The target is an N-terminal E2 ubiquitin-conjugating enzyme, possibly just one domain of it.

Target sequence: MMKLFKKPKDKIPKSEILTEPKEPKTPPVSKCGKPLQLDNSRWERRLHKELMSLIKEPPPGVTIDTESVQQNLSEWKINIKGFEGTLYEGEDFQLLFKFNNKYPFDSPEVTFIGTNIPVHPHVYSNGHICLSILTEDWSPALSVQSVCLSIASMLSSCREKKRPPDNTIYVKTCNKNPKKTKWWYHDDSV

Starting binder, the first reference: MSPETKREQLKMVEFLARTPEERVDLNERDQRELERLREKAKRSDDIQAVHEELWDWYERVAREKQ

Structure prediction before any mutation:
């Protein structure tokens, strides 16, 4: 009889050939024991939609590393260039976006990463970003594109390259997740 | 659309297309529709719209397997 291949090849099987008008399916099985869940599908679909839009119509100077997304849909690496005529002209930066499964109702965690973290009054030397839309002003109507535009605007409006005045203490004492950091005295940043 | 943009969007169509093969056991009808949508994306001037069709198909297939 057939080896371990149970499916007909090359032909549309007739229902009378199969004799089962419908097969009871085994429960869906994920590869790593992960169950199939529709809630994860909506989260994934939102991220895929934003990804397709970013590929097609990226904000100026913004490019997404699609290889990083294919490796882990919940973590995106996005490159951002400093605009001509700004203090960041000719510089290249990289952002890391992390999404939990409540996105877009929960904001993404967004940090600068890599060896070139911009020197800016609202950017800590560890890459953490003081920007209100990443925390208290987040709304599900915002998107990765909205965040990229806000960061580009933040960089472009800079008049003096300097770290936040509390940079040294912040970097030593902060939570790795910037969403859990209280920005009490930086509330005027955006 | 630039050729680079097309290539990158088609990569994401393929990324989504592999997901059902890894998560659910597709019958022949559903396999044929998946392949039709993959080919449609290659010919399309609006790959993102076809990608949304692929999502509609995937959600229907996933719902039917519950």
């Amino acid at each position: 009889m057939m080896k371990l291949f149970k499916k007909p090849k090359d032909k549309i099987p007739k229902s009378e050939i199969l004799t089962e008008p419908k097969e009871p399916k085994t429960p869906p099985v994920s590869k790593c024991g992960k169950p199939l869940q529709l809630d994860n599908s909506r989260w994934e679909r939102r991220l895929h939609k934003e990804l397709m839009s970013l590929i097609k119509e990226p904000p100026p100077g913004v490019t997404i590393d699609t290889e990083s997304v294919q490796q882990n849909l919940s973590e995106w690496k996005i490159n951002i260039k400093g605009f001509e005529g700004t203090l960041y002209e000719g510089e290249d930066f990289q952002l890391l976006f992390k999404f939990n499964n409540k996105y877009p109702f929960d904001s993404p965690e967004v940090t600068f990463i890599g060896t070139n973290i911009p020197v800016h009054p609202h950017v800590y030397s560890n890459g953490h970003i003081c920007l209100s839309i990443l925390t208290e002003d987040w709304s599900p109507a915002l998107s990765v594109q909205s965040v990229c535009l806000s960061i580009a605007s933040m960089l472009s409006s800079c008049r003096e390259k300097k770290r936040p005045p509390d940079n040294t203490i912040y970097v030593k004492t902060c939570n790795k997740n910037p969403k859990k950091t209280k920005w009490w005295y930086h509330d005027d940043s955006v | 659309m630039s050729p680079e943009t097309k290539r990158e969007q088609l990569k994401m169509v393929e990324f989504l297309a592999r997901t059902p093969e890894e998560r659910v056991d597709l019958n022949e009808r559903d396999q044929r529709e998946l392949e039709r949508l993959r080919e449609k994306a290659k010919r399309s001037d609006d790959i993102q719209a076809v990608h949304e069709e692929l999502w509609d198909w995937y959600e229907r297939v996933a719902r039917e397997k519950q």

Every structure and binding outcome here is a computed prediction rather than a measurement.

Problem: What does the binder edit Met12Ile do to predicted affinity?

Solution: It reduces predicted affinity, so Met12 stays. From helix 1, this methionine lies against target Leu51, Met52, Thr66 and Gln70. Isoleucine trades Gln70 for target His48 and Ile55, but the binder shifts: its Gln9 leaves Ile55, and its Arg23 loses a salt bridge to target Glu44. A stiff, branched side chain may fit less easily here than a flexible one.

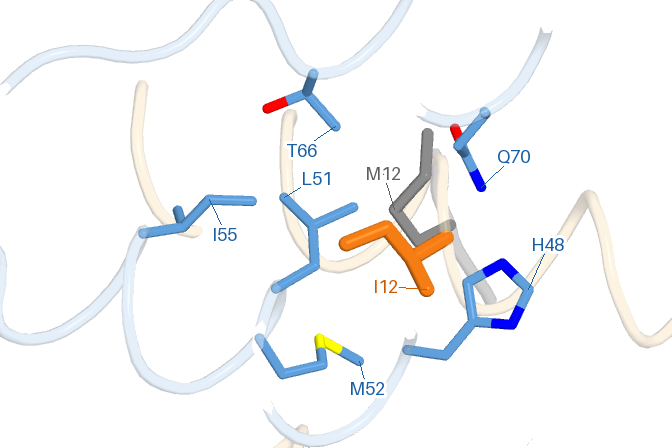
Met12Ile, with the old side chain gray, the new one orange, and target residues including Leu51, Met52 and Ile55 blue. Each close-up shows one of several predicted models, with close polar atoms joined by dashes; only those that persist from model to model count as bonds in the text.

Problem: Can Val13Arg with Glu59Asp be regarded as beneficial for modelled engagement of the target?

Solution: No, the pair is predicted to be highly detrimental and is dropped. In the reference, binder Val13 in helix 1 grazes target Met52, while Glu59 in helix 3 forms a salt bridge with target Arg45. The variant cannot be placed reliably, and neither edit can be blamed alone.

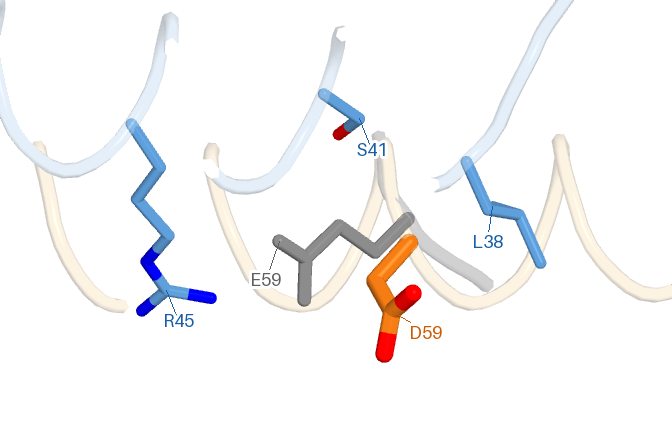
Glu59Asp overlaid on the reference, beside target Leu38, Ser41 and Arg45.

Problem: Is the modelled interaction likely to be reinforced by Arg18Ser?

Solution: No, it is predicted to be severely undermined, so Arg18 stays. This helix 1 residue only brushes target Gln70, yet the variant has no dependable binding position. So faint a contact does not explain the loss.

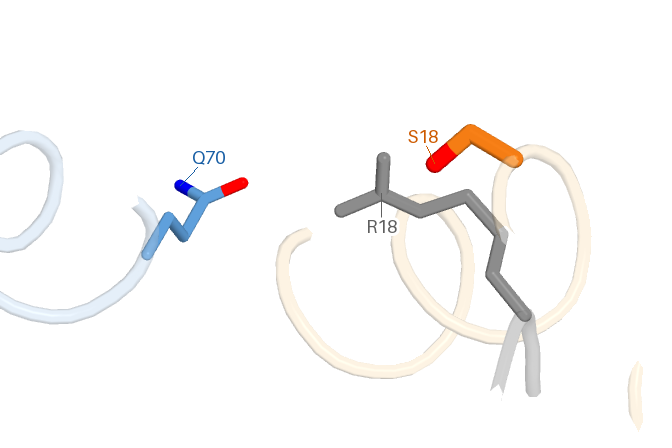
Arg18Ser overlaid on the reference, beside target Gln70.

Problem: Is the variant with Thr5Ser and Glu59Gln predicted to bind more strongly?

Solution: No, it is predicted to bind far more weakly and is set aside. Binder Thr5 in helix 1 rests on target Ile55, and serine lacks its methyl group. Glutamine removes the charge that binder Glu59 offers target Arg45. The variant's placement is uncertain, and the two effects cannot be separated.

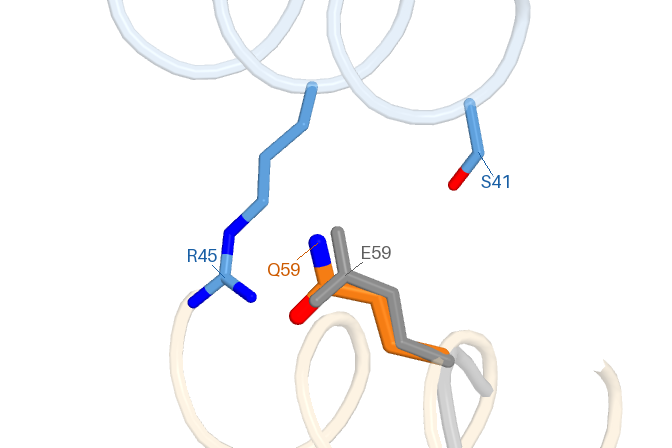
Glu59Gln overlaid on the reference, beside target Ser41 and Arg45.

Problem: His51Gln with Lys65Arg would impair predicted recognition of the target. True?

Solution: True, predicted recognition is badly impaired, and the reference stands. Binder His51 in helix 3 nestles against target His48 and Met52, whereas Lys65, in a binder loop, hardly reaches target Pro28. Losing the histidine ring could matter, but this step neither isolates that edit nor yields trustworthy new contacts.

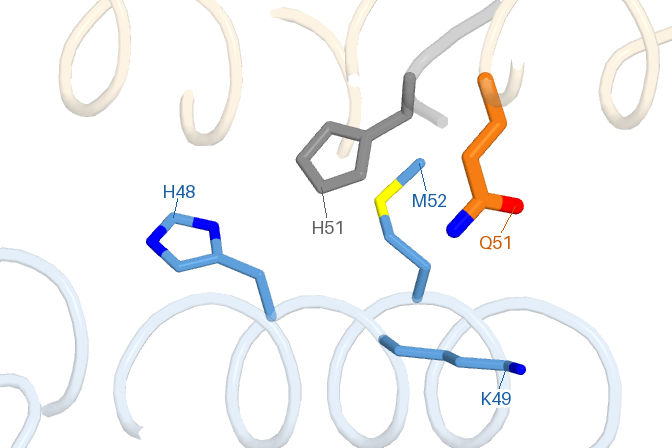
His51Gln overlaid on the reference, beside target His48, Lys49 and Met52.

Problem: In short, what is the expected effect of Tyr58Ala on binding?

Solution: It is expected to diminish binding, so Tyr58 stays. This helix 3 tyrosine skims target Leu36 and Ser41, while alanine makes no lasting contact. The binder moves, and its Arg23 parts from target Glu44. The large ring may help hold the binder in position.

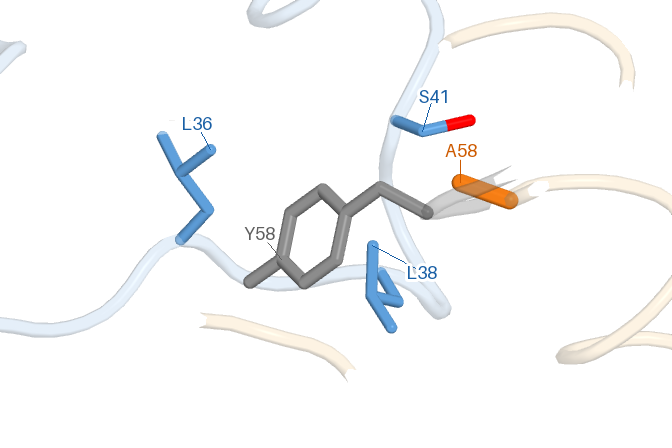
Tyr58Ala beside target Leu36, Leu38 and Ser41.

Problem: What does Thr5Lys do to computed affinity?

Solution: It sharply reduces computed affinity and is discarded. A compact threonine against target Ile55 gives way to a long, charged side chain, and no convincing complex emerges. Lysine plausibly suits this hydrophobic neighbour poorly.

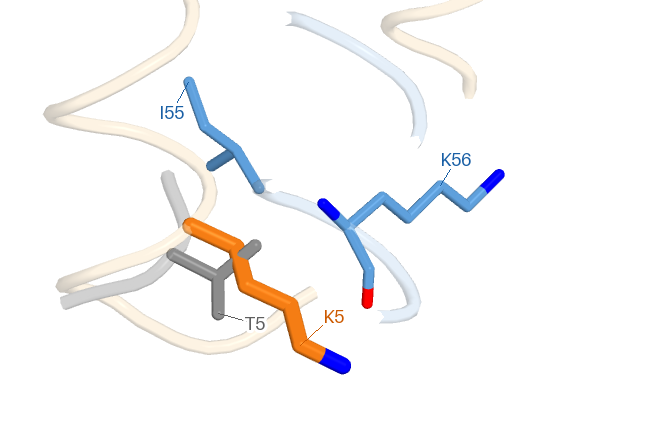
Thr5Lys overlaid on the reference, beside target Ile55 and Lys56.

Problem: Can Glu8Tyr with Glu52Val be regarded as beneficial for predicted engagement?

Solution: No, the pair is computed to be very detrimental, and neither is kept. Binder Glu8 in helix 1 hydrogen-bonds to target Thr66. Binder Glu52 in helix 3 holds target Arg45 through a salt bridge and a backbone hydrogen bond. Both edits remove a carboxylate, but the resulting arrangement is unclear, as is each edit's share.

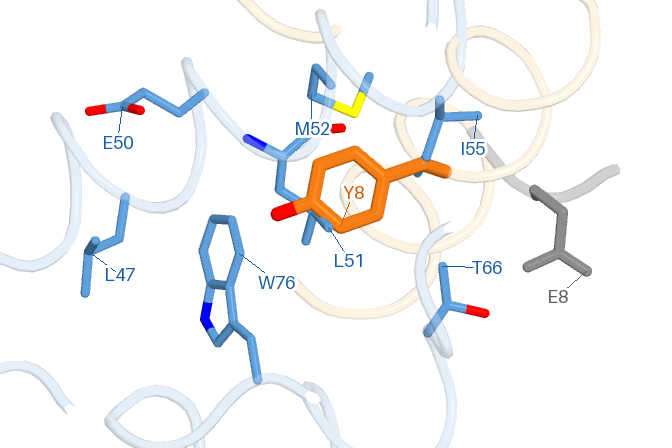
Glu8Tyr overlaid on the reference, among target residues including Leu51, Ile55 and Thr66.

Problem: Is Gln48Glu likely to reinforce the modelled interaction?

Solution: Yes, the interaction is predicted to be reinforced, and this variant becomes the reference. Binder Gln48 in helix 3 hydrogen-bonds to target Ser53 and the backbone of target Lys49. Glutamate gives up those bonds, keeps the packing against target Met52, and gains a salt bridge with target Lys56. The two side chains are similar in shape, so the new charge pairing probably accounts for the gain.

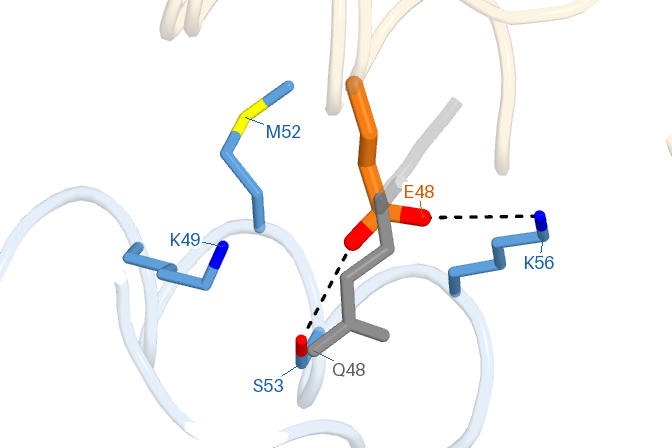
Gln48Glu beside target Lys49, Met52, Ser53 and Lys56.

Problem: Is the variant adding Gln9Ile and Glu59His predicted to bind more strongly?

Solution: No, its predicted binding is much weaker, and both edits are dropped. Binder Gln9 in helix 1 lies against target Met52 and Ile55 and hydrogen-bonds to the Met52 backbone. An isoleucine side chain cannot make that bond, and histidine offers target Arg45 no negative charge. With two edits and no reliable complex, the cause stays open.

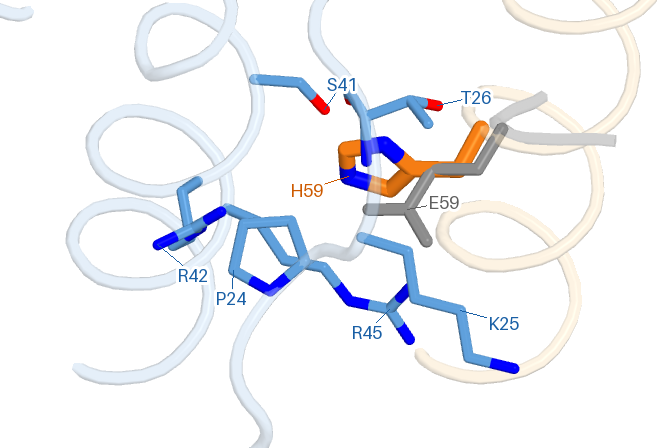
Glu59His overlaid on the reference, among target residues including Ser41, Arg42 and Arg45.

Problem: Met12Ile, now alongside Glu48 in the binder, would impair predicted recognition. True?

Solution: True, predicted recognition is greatly impaired, so Met12 stays again. Isoleucine retains target Leu51, Met52 and Gln70 and adds His48 and Ile55. However, binder Arg23 loses its bridge to target Glu44, and binder Glu59 stops leaning on target Arg45. Extra local contacts apparently come at the expense of the fit elsewhere.

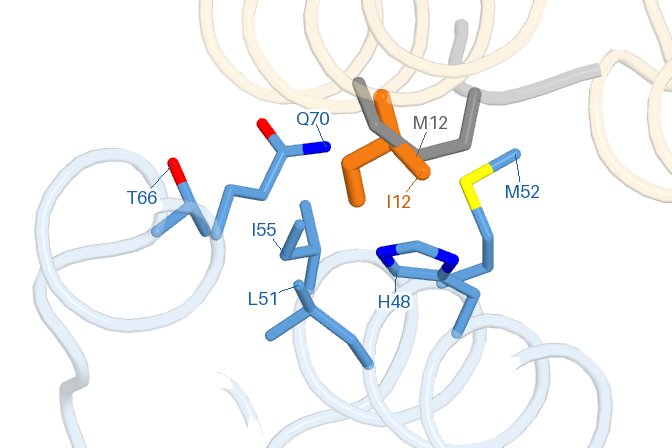
Met12Ile among target residues including His48, Leu51, Met52 and Gln70.

Problem: Briefly, what effect is Asp25Asn expected to have on binding?

Solution: Essentially none is expected, and the reference is unchanged. Asp25, in a binder loop, only grazes target Lys31, and asparagine has no consistent partner. The negative charge seems to contribute little.

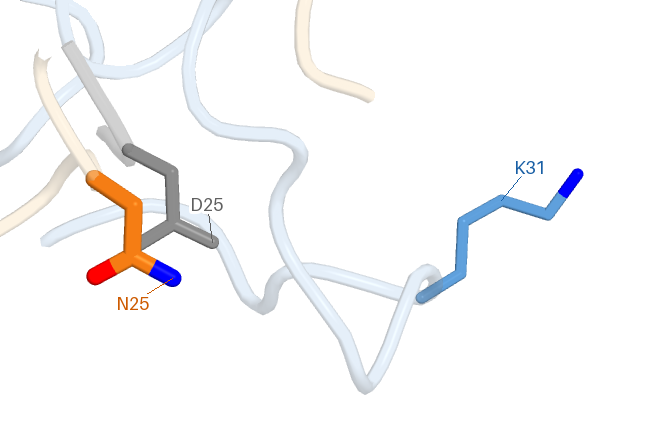
Asp25Asn beside target Lys31.

Problem: What does Val24Thr do to predicted affinity?

Solution: It lowers predicted affinity, so Val24 stays. This loop valine brushes target Lys31, while threonine keeps no regular contact. Binder Glu48 gains a hydrogen bond to the backbone of target Ser53, but binder Arg23 loses its bridge to target Glu44. A polar group next to Arg23 may unsettle its position.

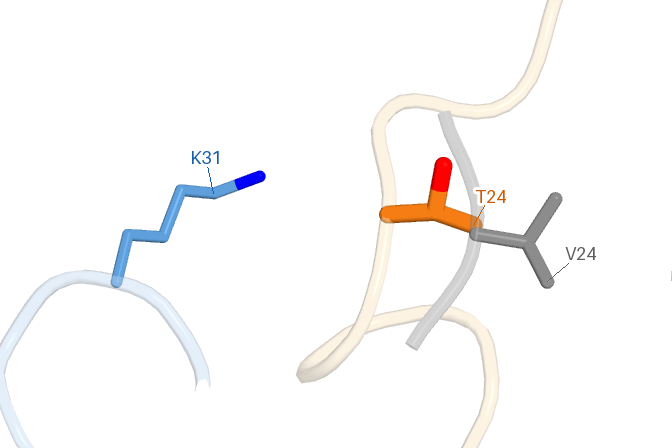
Val24Thr beside target Lys31.

Problem: Can Gln9Met with Pro20Val be regarded as beneficial for modelled engagement?

Solution: Yes, the pair is predicted to be beneficial, and both join Gln48Glu in the reference. The binder shifts, and its Met9 forgoes the hydrogen bond to the target backbone but spans target Met52, Ile55 and now Lys56. A flexible, nonpolar chain plausibly suits that surface. Binder position 20 makes no persistent contact before or after, though replacing proline could affect helix 1, so neither edit earns sole credit.

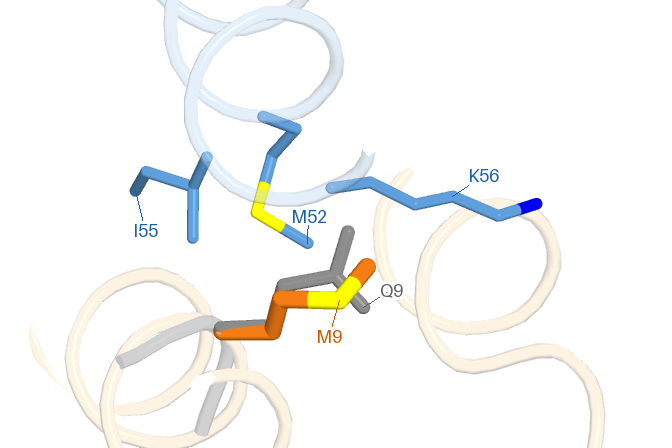
Gln9Met beside target Met52, Ile55 and Lys56.

Problem: Is the computed interaction likely to be reinforced by Arg60Gln?

Solution: No, it is predicted to stay much as it is, and the edit is not kept. Although the binder shifts, neither side chain at this helix 3 position steadily engages the target, which fits the outcome.

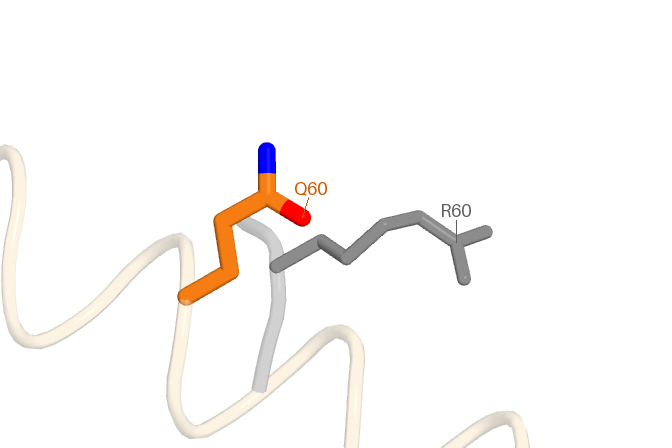
Arg60Gln, with no target residue near enough to draw.

Problem: Is the Glu59Leu variant predicted to bind more strongly?

Solution: No, predicted binding is comparable, so Glu59 stays. The binder shifts, and the packing and salt bridge with target Arg45 give way to glancing contacts with target Leu38, Ser41 and Arg45. That bridge therefore seems dispensable in this reference, perhaps because binder Glu52 and Asp56 also pair with Arg45. The earlier paired edits at position 59 may have suffered for other reasons.

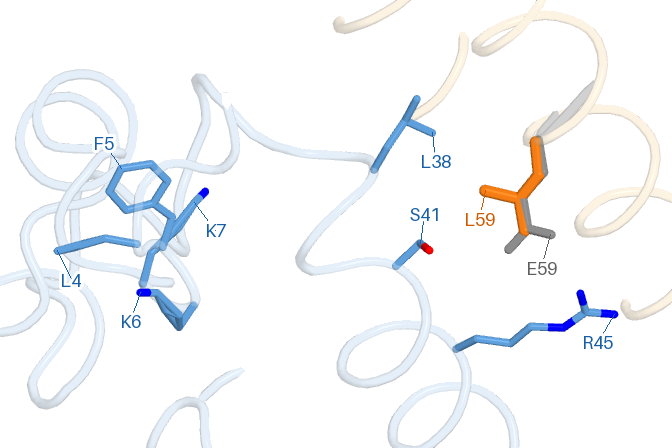
Glu59Leu among target residues including Leu38, Ser41 and Arg45.

The best design overall carries Gln9Met, Pro20Val and Gln48Glu. It is predicted to bind far better than the start, with a confidently modelled interface.

Final sequence: MSPETKREMLKMVEFLARTVEERVDLNERDQRELERLREKAKRSDDIEAVHEELWDWYERVAREKQ

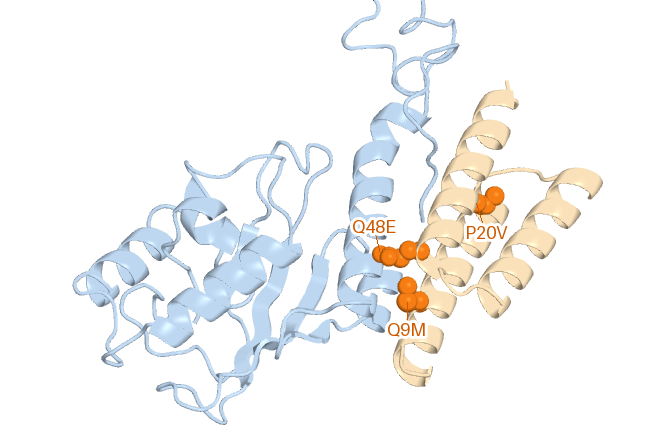
The final complex, with the target pale blue, the binder pale orange, and the Gln9Met, Pro20Val and Gln48Glu side chains as orange spheres.

The predictions favor a binder that covers target Leu51, Met52 and Ile55 with flexible, nonpolar side chains: methionine at binder position 12 and, tested only together with Val20, at position 9, with compact Thr5 alongside. Binder Phe15, Leu16, His51 and Trp55 supply rings and hydrophobic bulk around target His48.

Around this patch, they favor complementary charges. Binder Glu48 meets target Lys56, binder Glu52 and Asp56 meet target Arg45, and binder Lys11 and Arg23 meet target Glu67 and Glu44, respectively. Binder Glu8 adds a hydrogen bond to target Thr66. The binder tolerates Asn25, Leu59 or Gln60 without predicted gain.

They disfavor isoleucine at binder position 12, lysine at 5, and edits that break the Arg23 salt bridge. Lightly contacting residues also deserve care, since Arg18Ser, Val24Thr and Tyr58Ala each weaken predicted binding.